Side-chain choices for a minibinder against an ArsR-type protein

How can a small protein cover a mostly helical surface where greasy side chains lie among charged ones? It must shield the hydrocarbon from water while leaving each charge either solvated or paired. The target here is a bacterial HTH ArsR-type domain-containing protein, and the binder has 63 residues and two helices.

Target sequence: MREKSNSADMAYKVKADFLRALSHPLRLKIIEILKHGEKSVGTLVKQLGIQQSSLSRHLLALRDAGILKSRQERTTVFYSVQDHDVFHVLRPIAVMLRKKFKESESVLFNLSKE

Starting binder sequence: PTRKERIKAALIASLKDMIEILEALIRILESEGNPSADDQELIGELKEMLAEIQSVLAKAEAL

The predicted pose of the binder on its target:
Amino acid sequence: MREKSNSADMAYKVKADFLRALSHPLRLKIIEILKHGEKSVGTLVKQLGIQQSSLSRHLLALRDAGILKSRQERTTVFYSVQDHDVFHVLRPIAVMLRKKFKESESVLFNLSKE
Amino acid sequence: PTRKERIKAALIASLKDMIEILEALIRILESEGNPSADDQELIGELKEMLAEIQSVLAKAEAL
Repeated sequence: MREKSNSADMAYKVKADFLRALSHPLRLKIIEILKHGEKSVGTLVKQLGIQQSSLSRHLLALRDAGILKSRQERTTVFYSVQDHDVFHVLRPIAVMLRKKFKESESVLFNLSKE
Repeated sequence: PTRKERIKAALIASLKDMIEILEALIRILESEGNPSADDQELIGELKEMLAEIQSVLAKAEAL
């Protein structure tokens, strides 16, 4: 009873953190780049064209959510996908985007109307 | 900046974020070696939405 309740609560927390981590365009690009193998932080900086401090924040968020894992080799840090189930949530994300886009169309209509 | 200018800037930023997300989703789905029929249908839906968003972005930038 008590262990089952704690396990269920942990499962909801993990799922919420997982979904929250994916709700960012840069994080989805990171996952796409890492789909087929690990990359160093330096390689990711070059491919994304952003500041390393910003990239590090997103990488940590994805790692803390269990989506990515990291390893260090001397002074170089590499990231890779830990949980490939991340690729199974793409349709729900697309549904959310459609709703957000409908809201944006309304905003444009109101701006153009005055 | 005026209220309209702030709303316009926020709209443009939001549309650009949606475009980046859609492009990432399409690339992820297309990089699968054997996309399912459902995945292929989703790719088509995403590309159509991307074109719609790009059109709305152009209109917003013209204001």

All structures and binding outcomes here are computed, and none comes from an experiment. Each variant makes swaps in the parent sequence, meaning the best binder so far.

1. Is the L42W/M49F variant an improvement over the parent sequence for binding the target? Prediction: No, it is a step backward. In the parent's second helix, L42 rests against target R91, and M49 against target L97 and R98. The variant has no reliable modelled placement. The aromatic rings may be too bulky, but neither can be blamed individually.

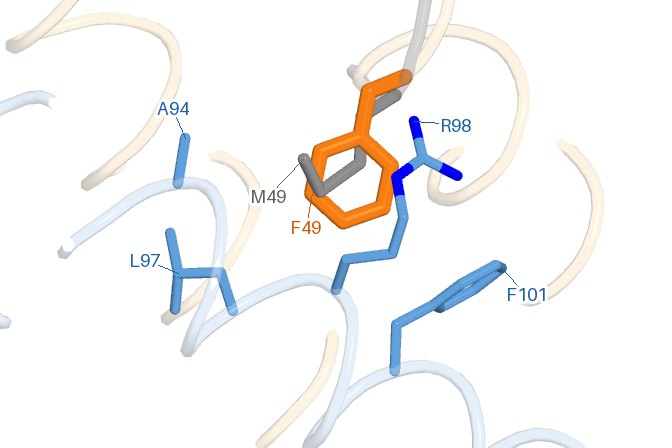
M49F is shown with the old side chain in gray, the new in orange, and target A94, L97, R98 and F101 in blue. Throughout, dashed lines are the polar contacts of just the one model drawn; only those that persist from model to model count as bonds in the text.

2. Does E32D render the binder less effective at binding the target? Prediction: No, more effective. Binder loop residue E32 forms a salt bridge with target K35, whereas the shorter aspartate keeps the charge but only grazes that lysine in this model. These contacts do not explain the gain. E32D enters the parent sequence.

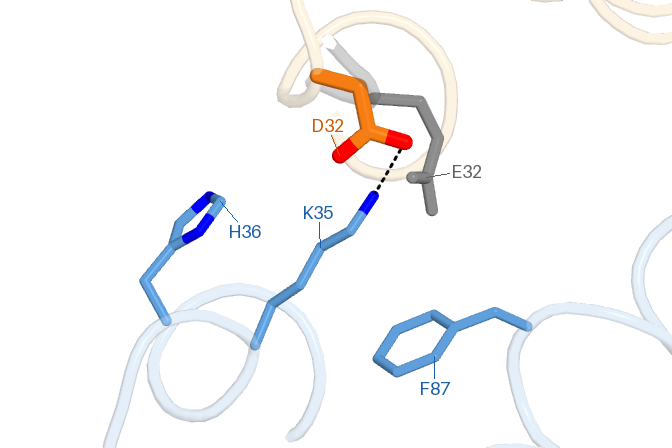
E32D is shown with target K35, H36 and F87.

3. Is the K8W/L42E variant a stronger binder than the parent sequence? Prediction: No, far weaker. Binder K8, in the first helix, scarcely reaches target L111, while binder L42 lies against target L90 and R91. No dependable complex emerges. Putting a charge in place of a packed leucine may be costly, although the tryptophan could also contribute.

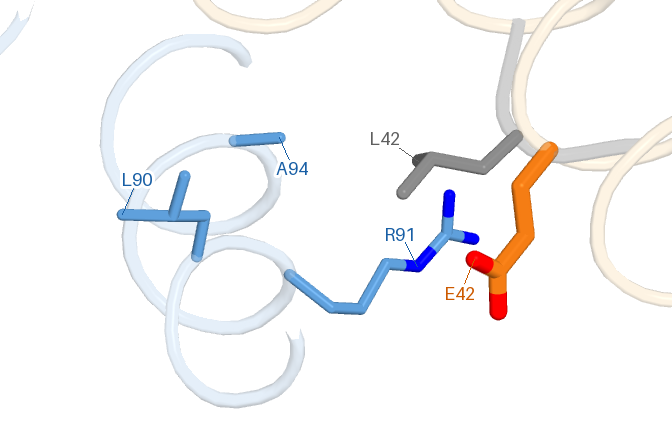
L42E is shown with target L90, R91 and A94.

4. Does I7F/R27W improve on the parent's binding? Prediction: No, it is a setback. In the binder's first helix, position 7 contacts target L111 with either side chain. Binder R27 gives up its salt bridge to target E32, and the tryptophan leans on target K29 instead. Losing the charge pair is a plausible cause, though neither swap is tested alone.

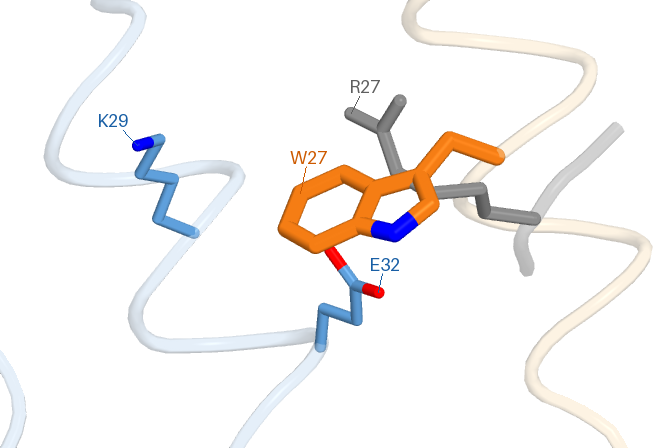
R27W is shown with target K29 and E32.

5. Does E52Q make the binder less effective? Prediction: No, about equally effective. In the second helix, glutamine still touches target F101, trades a salt bridge with target R98 for a hydrogen bond, and removes a negative charge near target E105. Reduced attraction and reduced repulsion may cancel. The parent keeps E52.

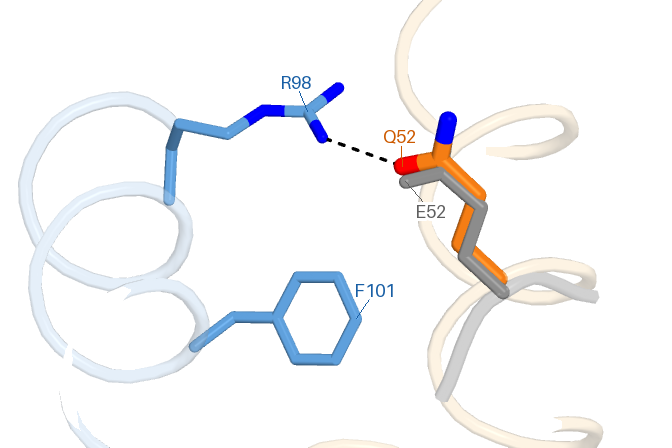
E52Q is shown with target R98 and F101.

6. Is the E20N/L22K variant a stronger binder than the parent sequence? Prediction: No, much weaker. The parent's first helix sets E20 against target P25 and L22 against target L97. The variant cannot be placed with confidence. Burying a charged lysine beside leucine could explain this, but E20N may share responsibility.

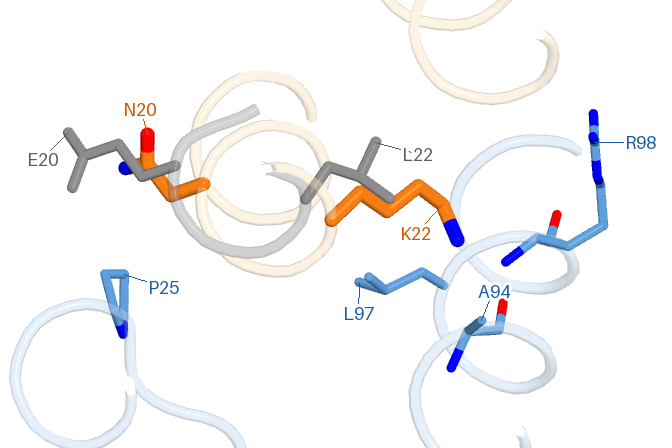
E20N/L22K is overlaid on the earlier design's pose, with target P25, A94, L97 and R98.

7. Is L22A an improvement over the parent sequence for binding? Prediction: Yes, a large one. Alanine nearly abandons the contact with target L97, but binder K4, D17 and L25 gain contacts with target E114, P25 and A94, respectively, while binder I28 leaves target L28. A smaller side chain may let the first helix settle more favorably. L22A is carried forward.

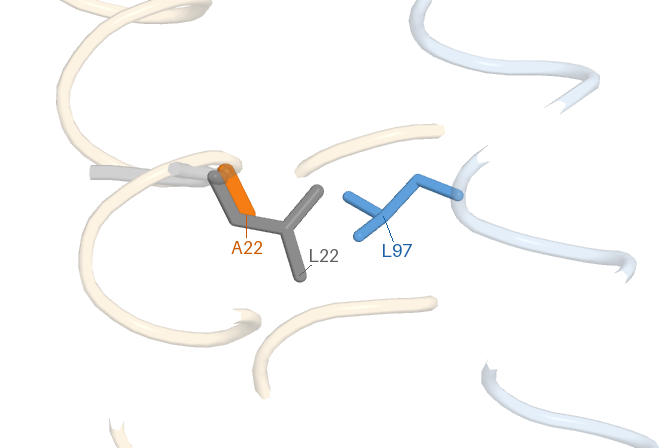
L22A is shown with target L97.

8. Does A24T/M49L render the binder less effective? Prediction: No, more effective. In the first helix, threonine retains alanine's contact with target L28 and also reaches target K29 and E32. Leucine at binder position 49 keeps target L97 and R98 and adds F101. Either branched side chain may fill the interface better, and their contributions cannot be separated. Both swaps join the parent sequence.

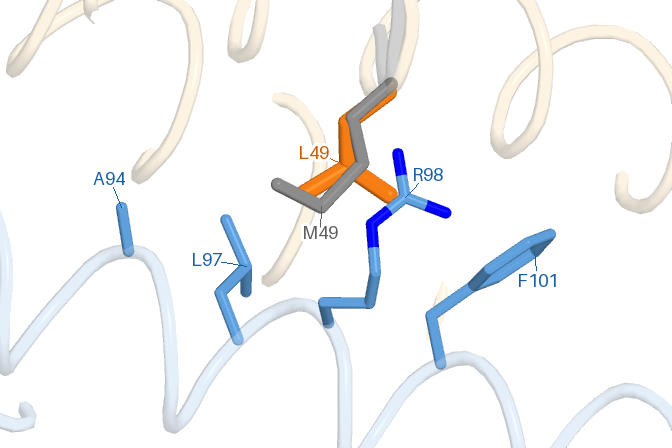
M49L is shown with target A94, L97, R98 and F101.

9. Is the A60L variant a stronger binder than the parent sequence? Prediction: No, roughly equivalent. Near the end of the second helix, leucine turns a glancing touch on target L108 into fuller packing. However, binder K59 loses that same partner and binder L11 loses target V107, so the packing may simply be redistributed. A60 stays.

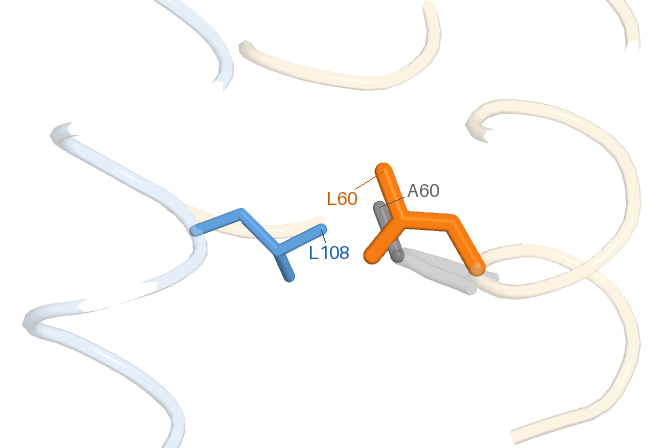
A60L is shown with target L108.

10. Does L42P/L46F improve on the parent's binding? Prediction: No, it is a large step backward. Binder L42 covers target L90 and R91, and binder L46 meets target A94. The variant yields no trustworthy bound arrangement. Proline lacks the backbone hydrogen-bond donor a helix uses, and phenylalanine may crowd the interface; either could be responsible.

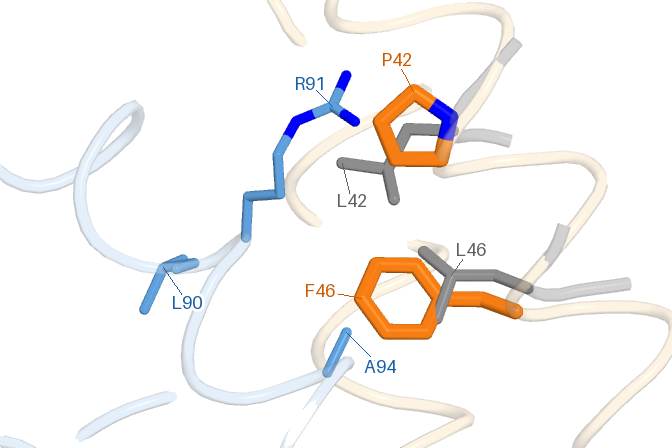
L42P/L46F is shown with target L90, R91 and A94.

11. Does E45D make the binder less effective? Prediction: No, about equally effective. This second-helix position forms a salt bridge with target R91 using either acid. The long, flexible arginine can probably accommodate a shorter partner. The parent retains E45.

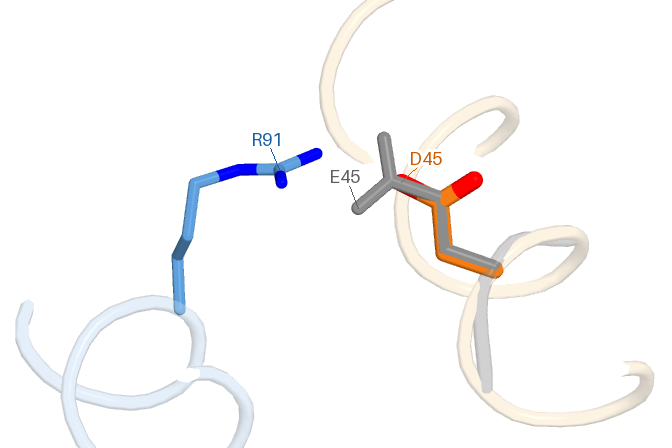
E45D is shown with target R91.

12. Does the V56R/L63I variant bind more strongly than the parent sequence? Prediction: No, about the same. In the second helix, arginine preserves valine's contacts with target F101 and L108, reaches E105, and hydrogen-bonds to target S104 and the F101 backbone. At the binder's tip, isoleucine keeps target L111 and S112 but loses L108. The new hydrogen bonds may only repay the cost of shedding water. Neither swap is kept.

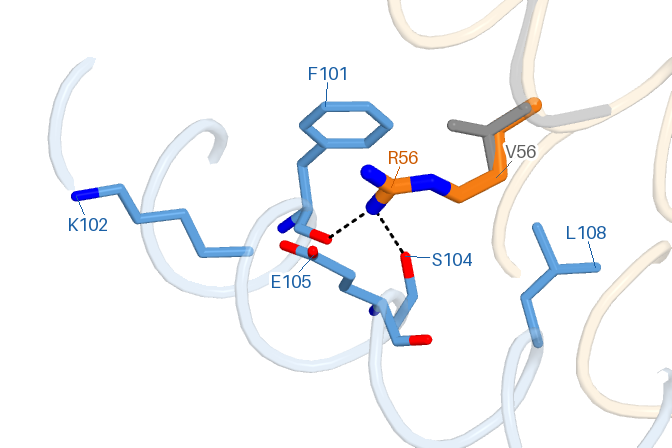
V56R is shown with target F101, K102, S104, E105 and L108.

13. Is M18Q an improvement over the parent sequence for binding? Prediction: No, it is on par. In the first helix, M18 lies against target L97, K100 and F101. Glutamine, similar in length, keeps the first two and hydrogen-bonds to target S104, perhaps offsetting the lost aromatic contact. M18 remains.

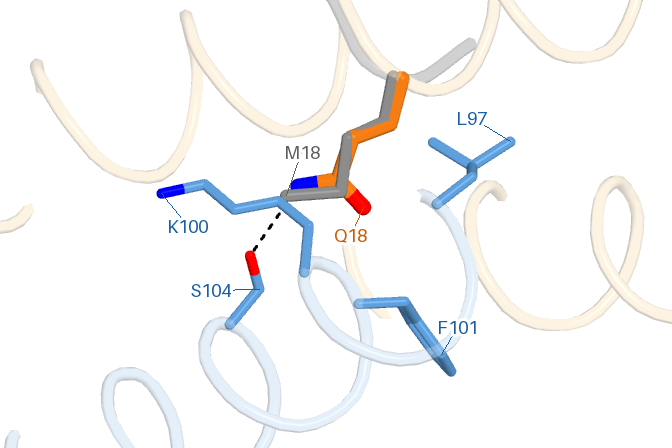
M18Q is shown with target L97, K100, F101 and S104.

14. Does L49Q render the binder less effective? Prediction: Yes, far less effective. Binder L49 nestles among target L97, R98 and F101, and with glutamine the model finds no convincing placement. Since methionine and leucine both fit, the likely difficulty is burying a polar amide in a largely hydrocarbon setting.

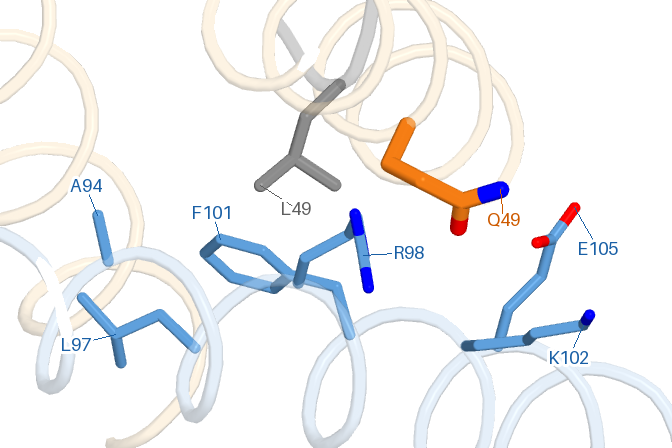
L49Q is shown with target residues including A94, L97, R98 and F101.

15. Is the E52W variant a stronger binder than the parent sequence? Prediction: No, far weaker. Binder E52 pairs with target R98 and touches F101, while the variant's position on the target is uncertain. Glutamine removes the same charge without evident harm, so tryptophan's bulk or hydrophobicity is the likelier cause.

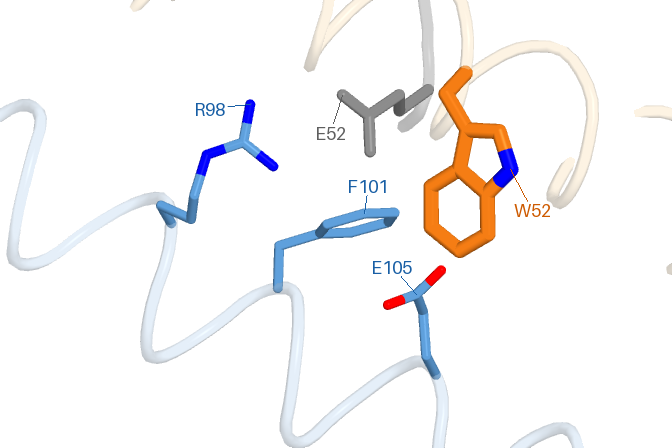
E52W is overlaid on the earlier design's pose, with target R98, F101 and E105.

16. Does L11G improve on the parent's binding? Prediction: No, it is on par. First-helix L11 contacts target S104, V107 and L108, whereas glycine only brushes L108. Binder L15 and A60 now meet target L108 as binder K59 and L63 leave it, a rearrangement that may compensate. The parent keeps L11.

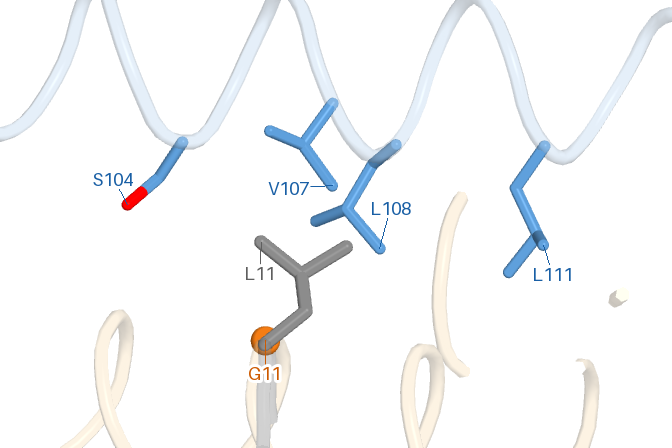
L11G is shown with target S104, V107, L108 and L111.

17. Does E41D make the binder less effective? Prediction: No, about equally effective. Either acid at this second-helix position makes only marginal contact with target R91, so shortening it probably changes little. E41 is retained.

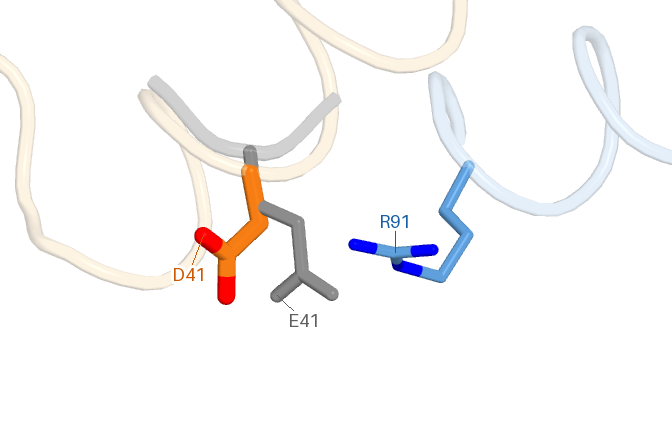
E41D is shown with target R91.

The best design overall is variant 8, which carries L22A/A24T/E32D/M49L. It is predicted to bind far better than the start, and its interface is modelled with confidence.

Final binder sequence: PTRKERIKAALIASLKDMIEIAETLIRILESDGNPSADDQELIGELKELLAEIQSVLAKAEAL

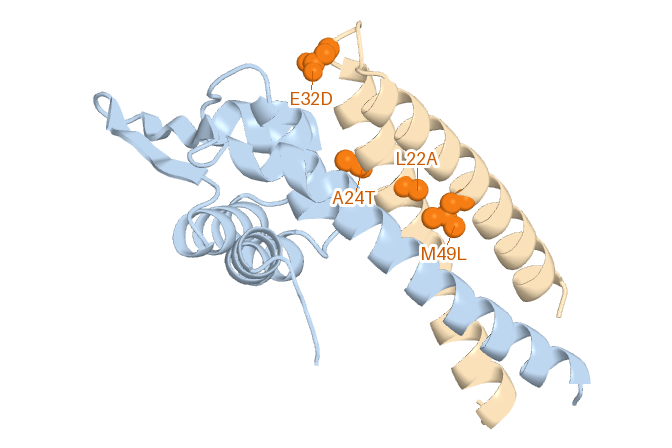
The final complex shows the target in pale blue and the binder in pale orange, with side chains that differ from the start as orange spheres.

What does this target want from a binder? The predictions favor a long hydrophobic face with modestly sized side chains. On the binder's first helix, M18 and I21 cover target L97, while L25, I28 and L29 gather around target L90. On the second, L42 and L46 meet target L90, R91 and A94, and L49, I53 and V56 surround target F101. The preferred choices are leucine at binder position 42, a small alanine at 22, and leucine at 49 together with threonine at 24.

Around this face, the predictions favor complementary charges. In the final model, binder R3, E20, R27, E45 and E52 pair with target E114, K29, E32, R91 and R98, respectively. Binder D32 also forms a salt bridge with target K35 there, despite its slight contact when first introduced. Either acid serves at binder position 45, and glutamine is tolerated at 18 and 52. The swaps tried at 11, 41, 56, 60 and 63 leave predicted binding about level.

The clearest things to avoid are a polar amide at binder position 49 and tryptophan at 52. Paired swaps also argue, less directly, against lysine at 22, charge or proline at 42, and aromatic bulk at 27, 42, 46 or 49. Overall, the predictions favor a close fit across both helices over added bulk.